# Sequence variants of a minibinder against a PqqD family protein

The target is a PqqD family protein from Alphaproteobacteria: MRGYTMDRFDPATLIASDPEVVGCTLGDGSALLNLRTNIYYSLNEVGSFVWNAVGEPVPFAHLVERVCTQFGAPAEVVESDLTHLVRKLDAAGLVQCTLQ

The starting design is an 82-residue minibinder: MSLRDLRRALENPVQPVKAELETPENIEAYRELREAFARLMAARRSGKVSPAEVRRIKARAQRQLAKRIEALGLEEELRRKQ

Backbone model:
């Protein structure tokens, strides 16, 4: 039953920065270091906004709403694009995703 | 920011960067970063450190990361990939 339904986060899924990742402001974005892997990451303005928003655990639905509000964008577009971003962050070990 | 600009930013919002130089200064800055981070994790685990103090310890770790980035000469590459 997954034809056009992508693997999306449950709206209540909590997204939080991984405790072994350190970040700092750099220009209009951020730089991160994953201390487990010693890999540095560059975040643009939008990535930085998302990263700062997940400094405390936040439901995925709330993260979508915050991005929509901050950047004036439709929820359907943001939900899709943000799913992709959070999956990249999770795969890089930068966030933790927890279903309640 | 336009919708097109937002979508472009979200295509590659996070990009890895290689750090290839090892010098005595770079190694020392790395040690200081790991010590600052260890203090942060200890404070979080103890549960007896106030939220305000946890934030101060976290800010130290963030400053050590900035020092590490400068020591590695990575500022330009990190900005470029934003």
């Amino acid at each position: 039953m997954r034809g056009y339904t992508m693997d999306r986060f449950d709206p209540a899924t909590l997204i939080a920065s991984d405790p072994e990742v350190v970040g700092c402001t750099l220009g209009d974005g951020s730089a991160l270091l994953n201390l487990r892997t010693n890999i540095y990451y560059s975040l643009n303005e939008v990535g930085s906004f998302v990263w700062n928003a997940v400094g405390e655990p936040v439901p995925f639905a709330h993260l979508v709403e915050r991005v929509c509000t901050q950047f004036g964008a439709p929820a359907e577009v943001v939900e899709s694009d943000l799913t992709h971003l959070v999956r990249k962050l999770d795969a890089a070990g930068l966030v933790q995703c927890t279903l309640q | 920011m336009s919708l097109r600009d937002l979508r472009r930013a979200l295509e590659n919002p996070v990009q890895p960067v290689k750090a290839e130089l090892e010098t005595p200064e770079n190694i020392e800055a790395y040690r200081e970063l790991r010590e600052a981070f260890a203090r942060l994790m200890a404070a979080r685990r103890s549960g007896k450190v106030s939220p305000a103090e946890v934030r101060r310890i976290k800010a130290r770790a963030q400053r050590q990361l900035a020092k590490r980035i400068e020591a590695l000469g990575l500022e330009e590459e990190l900005r470029r990939k934003q």

All structures and binding outcomes here are computational predictions, and none has been measured.

1. Mutating the binder's Val17 to Met and Gln82 to Thr gives a design that ranks far worse than the starting design, which remains the parent sequence. Met17 keeps the binder strand's backbone pairing with target Tyr40 and adds packing. At the binder's tail, Thr82 loses the hydrogen bonds glutamine makes to the backbone of target Leu26 and Leu43. The shorter side chain probably cannot reach, though either mutation could be responsible.

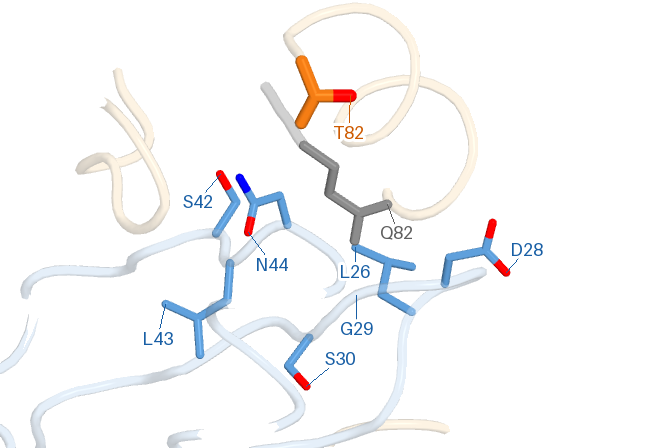
Gln82 to Thr, with the old side chain gray, the new one orange, and target residues including Leu26, Leu43 and Asn44 blue. Only one of the repeated predictions is pictured each time, with dashes for its possible hydrogen bonds; the text follows the consensus of the predictions, so the two can differ.

2. With Val14 to Asn and Leu78 to Ser, predicted binding is far weaker. In the binder's strand, Val14 rests against target Tyr41, Leu43 and Leu89, while Asn14 finds no lasting partner. In the fourth helix, Leu78 meets target Leu26 and Ser42, whereas Ser78 only grazes Leu26. The binder also shifts position. Both polar replacements plausibly give up useful hydrophobic packing.

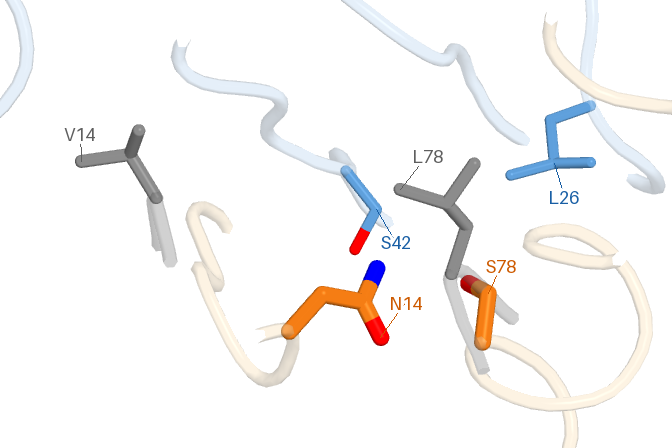
Val14 to Asn and Leu78 to Ser, with target Leu26 and Ser42 and the old binder overlaid on the new pose.

3. Arg79 to Gly ranks far worse on its own. The arginine lies against target Leu26, and glycine has no side chain to take its place. Binder Gln82 also loses its hydrogen bond to that leucine, perhaps because glycine loosens the end of the fourth helix.

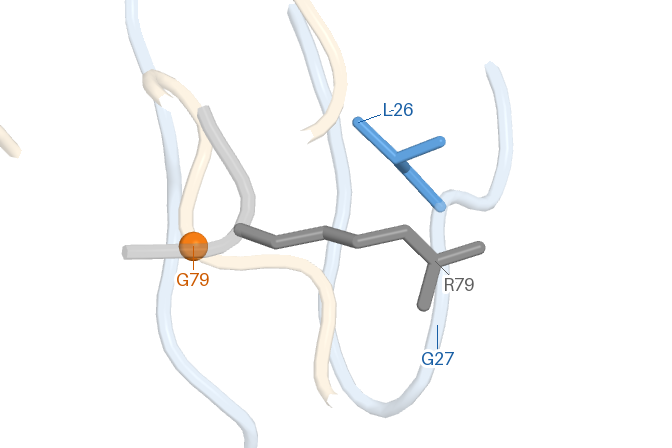
Arg79 to Gly beside target Leu26 and Gly27.

4. Together, Pro13 to Ala and Phe37 to His rank far better, and this design becomes the parent sequence. In the loop before the strand, Ala13 keeps proline's contacts with target Asn44 and Leu85. In the second helix, His37 still packs against target Glu20, Val22 and Leu35, and its polar ring adds a hydrogen bond to the backbone of Pro19. Binder Asn12 and Leu33 also gain contacts. The new bond or a freer loop could help, but the trial cannot separate them.

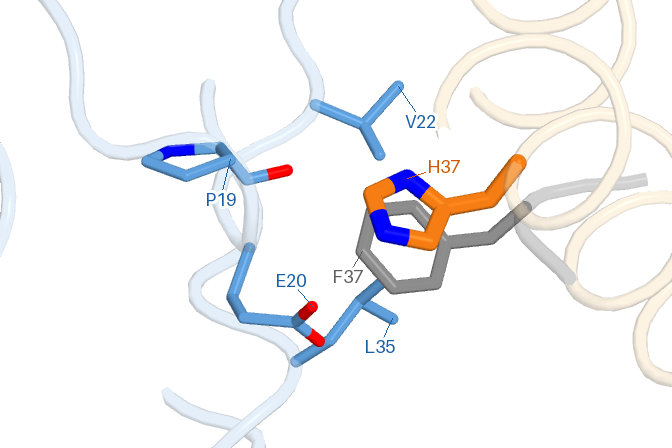
Phe37 to His among target Pro19, Glu20, Val22 and Leu35.

5. Leu10 to Met leaves the ranking about the same and is not kept. This first-helix position retains its packing against target Val46 and Asp81 and now reaches Leu82 too. The site seems to accept either hydrophobic side chain.

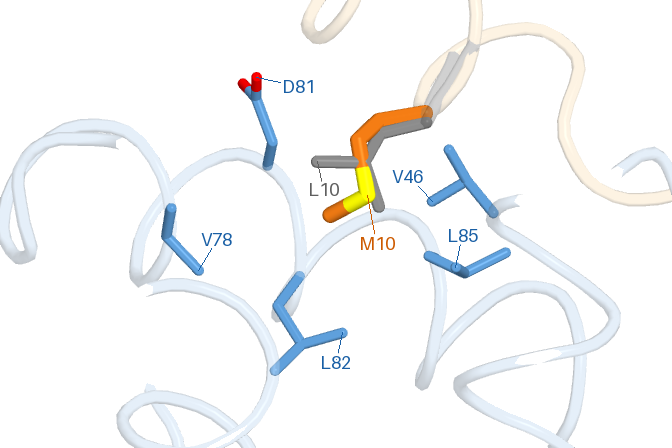
Leu10 to Met near target Val46, Asp81 and Leu82.

6. A design carrying Asn12 to Thr and Leu65 to Ile is predicted to bind more weakly, and both are dropped. Thr12 preserves the backbone hydrogen bond to target Asn44, and Ile65, in the third helix, covers the same target Val22, Gly23, Cys24 and Leu33. These contacts do not explain the decline. Both new residues branch near the backbone, which may suit their helices less well.

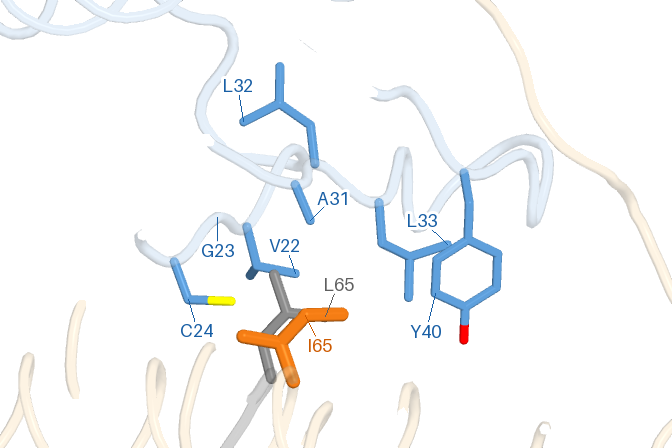
Leu65 to Ile facing target Val22, Gly23, Cys24 and Leu33.

7. Combining Ala13 to Met with Arg34 to Val ranks worse, so the parent sequence stands. Met13 extends the loop's packing to target Gly47, Val50 and Leu89, while binder Glu11 loses its backbone hydrogen bond to target Lys88. In the second helix, Val34 gives up arginine's packing and hydrogen bond with target Leu35. Which mutation does the harm is unclear.

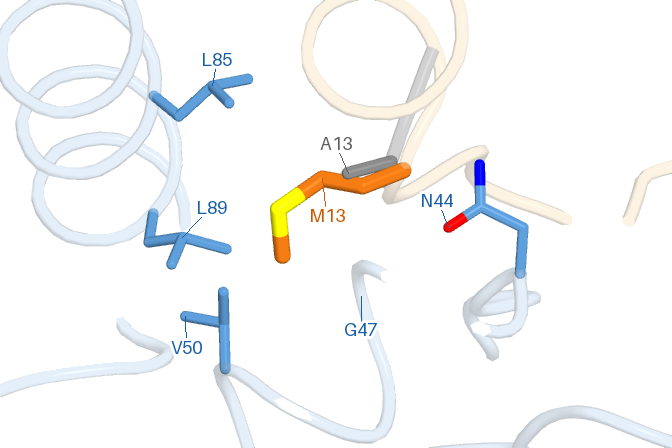
Ala13 to Met with target Asn44, Gly47, Val50, Leu85 and Leu89.

8. Predicted binding is essentially unchanged by Leu3 to Ile, and leucine stays. At the start of the first helix, isoleucine still touches target Pro74 and adds Val77. The extra contact appears to count for little.

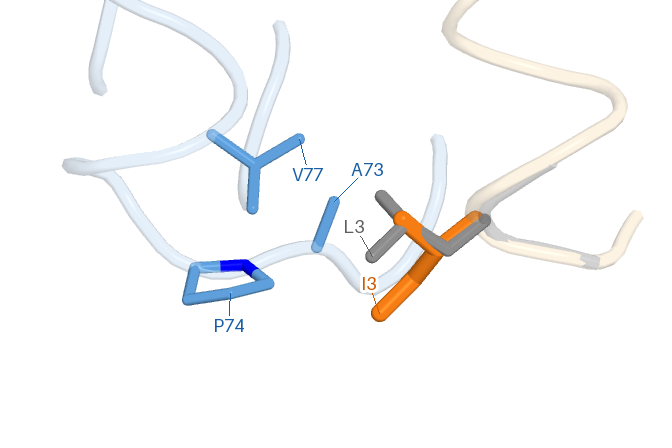
Leu3 to Ile beside target Ala73, Pro74 and Val77.

9. Arg7 to Lys and Arg34 to Met rank about level with the parent sequence, and neither is adopted. Lys7 keeps the positive charge and the first helix's salt bridge to target Asp81. Met34 only brushes target Leu35, which suggests that arginine's hydrogen bond there is dispensable, although a new bond from binder His37 to target Glu20 may compensate.

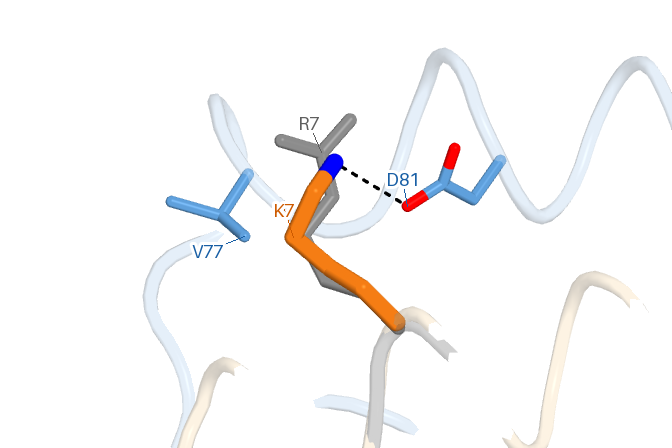
Arg7 to Lys next to target Val77 and Asp81.

10. The ranking hardly moves with Leu10 to Phe and Ala19 to Leu, so neither carries forward. Phe10 reaches further, adding target Val67, Leu82 and Leu85, while loop position 19 trades target Tyr40 for Asn38. Binder Met1, Leu3 and Leu6 each lose packing, so gains and losses may cancel.

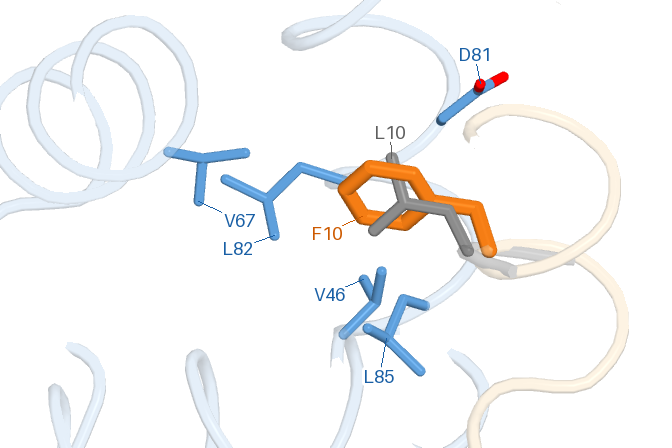
Leu10 to Phe among target Val46, Val67, Asp81, Leu82 and Leu85.

11. Gln82 to Trp weakens predicted binding and is set aside. Tryptophan makes only glancing contact with target Asn44, and the hydrogen bonds to the backbone of target Leu26 and Leu43 disappear. A slender amide seems to suit these backbone groups better than a bulky ring.

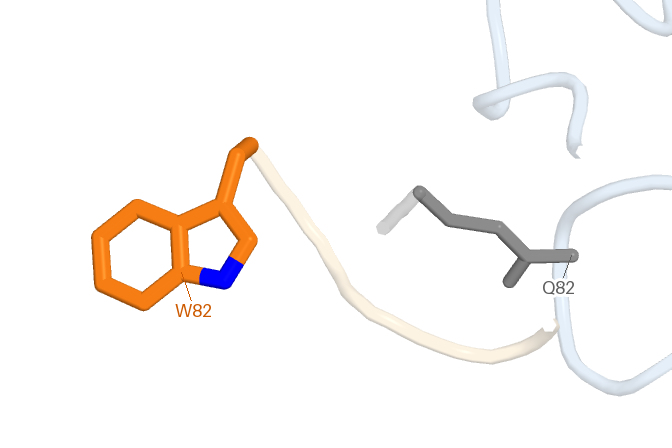
Gln82 to Trp, with the old binder overlaid on the new pose and no target residue near enough to draw.

12. Changing binder Leu33 to Arg and Leu74 to Lys ranks far worse, and both leucines stay. In the second helix, Arg33 exchanges packing against target Val22 for a hydrogen bond to Tyr40. In the fourth, Lys74 loses contact with that tyrosine. Binder His37 also loses its bond to target Pro19. Charged side chains are probably poor substitutes for hydrophobic packing at one or both sites.

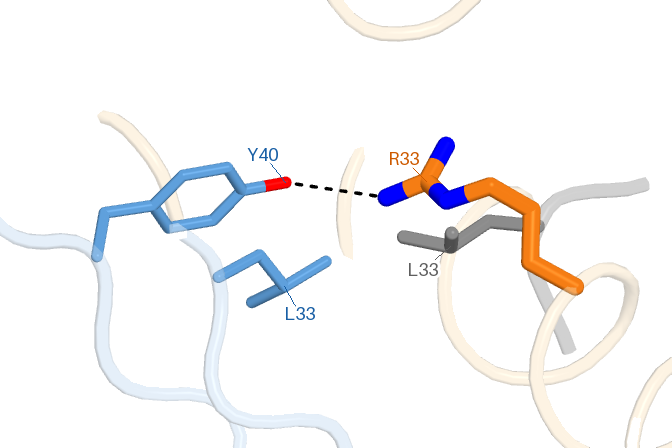
Binder Leu33 to Arg near target Leu33 and Tyr40, with the old binder superimposed on the new pose.

13. Arg7 to Ala makes little difference to the ranking and is not retained. Alanine loses both the salt bridge to target Asp81 and the packing against Val77. That salt bridge apparently contributes little, as is common when water competes for the charges.

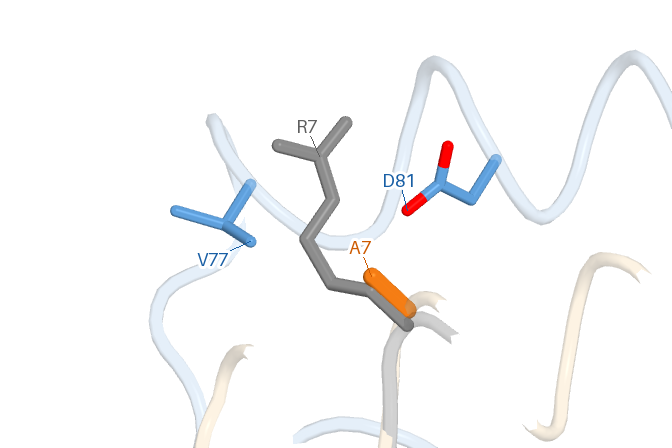
Arg7 to Ala opposite target Val77 and Asp81.

14. With Arg68 to Leu, the binder is predicted to bind more tightly, and the mutation joins the parent sequence. From the third helix, arginine hydrogen-bonds to target Tyr40, whereas leucine packs against it. Binder Ile69 loses its contact with the tyrosine, but Leu72 and Leu74 still touch it. A nonpolar side chain plausibly fits this cluster better than a charged one.

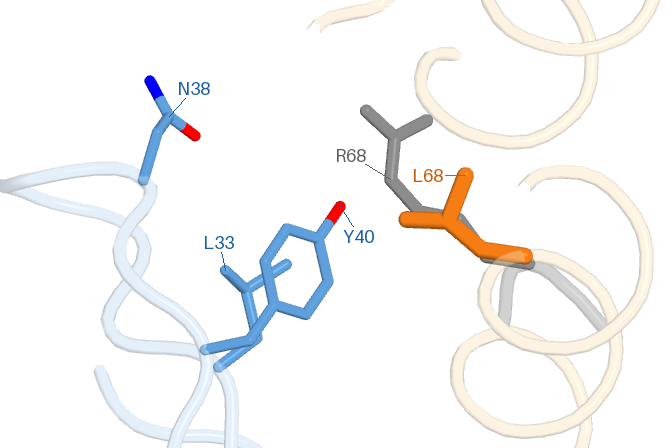
Arg68 to Leu with target Leu33, Asn38 and Tyr40.

15. Ala9 to Ser plus His37 to Lys ranks far worse, leaving the parent sequence unchanged. In the first helix, Ser9 keeps alanine's contacts with target Asn44 and Val46. Lys37 keeps histidine's partners and adds a hydrogen bond to the backbone of target Val21, so the local contacts offer no explanation. The cost may lie elsewhere, as binder Tyr30 loses its hold on target Asn38.

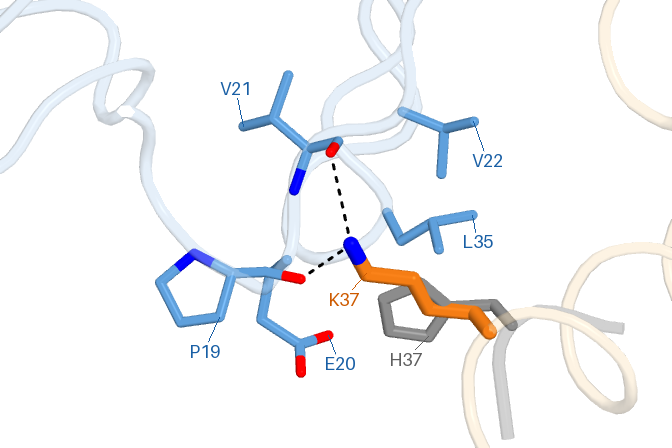
His37 to Lys among target Pro19, Glu20, Val21, Val22 and Leu35.

16. Leu65 to Pro makes predicted binding far weaker and is discarded. Leucine spans target Val22, Gly23, Cys24, Leu32 and Leu33, but proline reaches only Cys24, and the binder settles in a different position. Proline likely distorts the third helix as well as uncovering this patch.

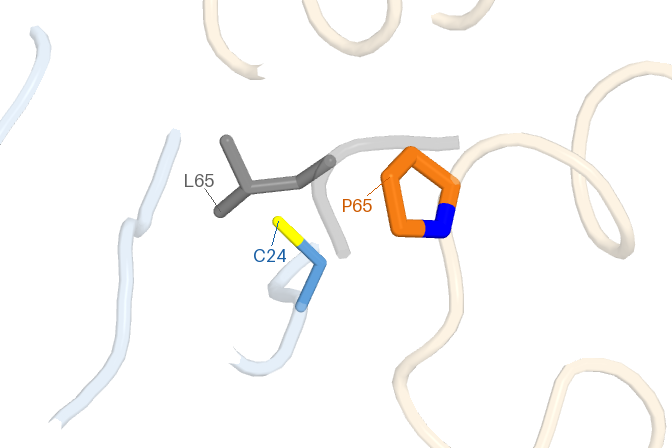
Leu65 to Pro beside target Cys24, with the old binder laid over the new pose.

The best design overall carries Pro13 to Ala, Phe37 to His and Arg68 to Leu. It ranks far better than the start, and its interface is predicted with confidence.

Its sequence is: MSLRDLRRALENAVQPVKAELETPENIEAYRELREAHARLMAARRSGKVSPAEVRRIKARAQRQLAKLIEALGLEEELRRKQ

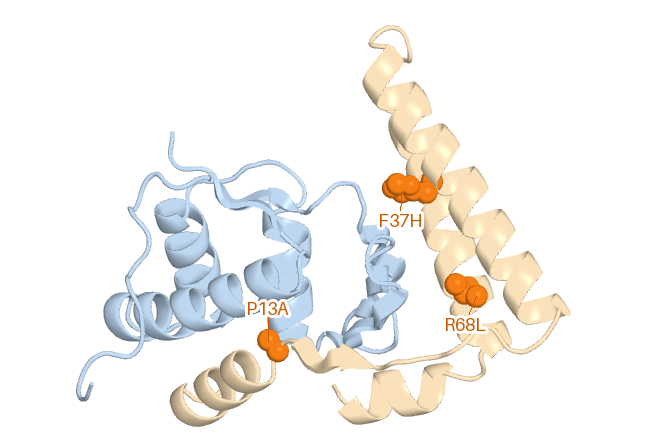
The final complex, with the target pale blue, the binder pale orange, and side chains that differ from the start as orange spheres.

The predictions favor a binder that pairs its backbone at positions 13, 15 and 17 with target Asn44, Ser42 and Tyr40, and surrounds that strand with hydrophobic packing. Single mutations support Leu68 against target Tyr40, Leu65 over the patch around target Val22, Arg79 against target Leu26, and Gln82 hydrogen-bonded to the target backbone. Evidence from paired mutations is less direct, but it favors nonpolar side chains at binder positions 14, 33, 74 and 78, and Ala13 together with His37.

The binder's first helix looks more forgiving, accepting other hydrophobic residues at positions 3 and 10 and the loss of charge at 7. The predictions argue against proline at 65, glycine at 79, a bulky ring at 82, and polar replacements in the hydrophobic patches. They also give no reason to chase contacts for their own sake, since several variants add some and rank no better.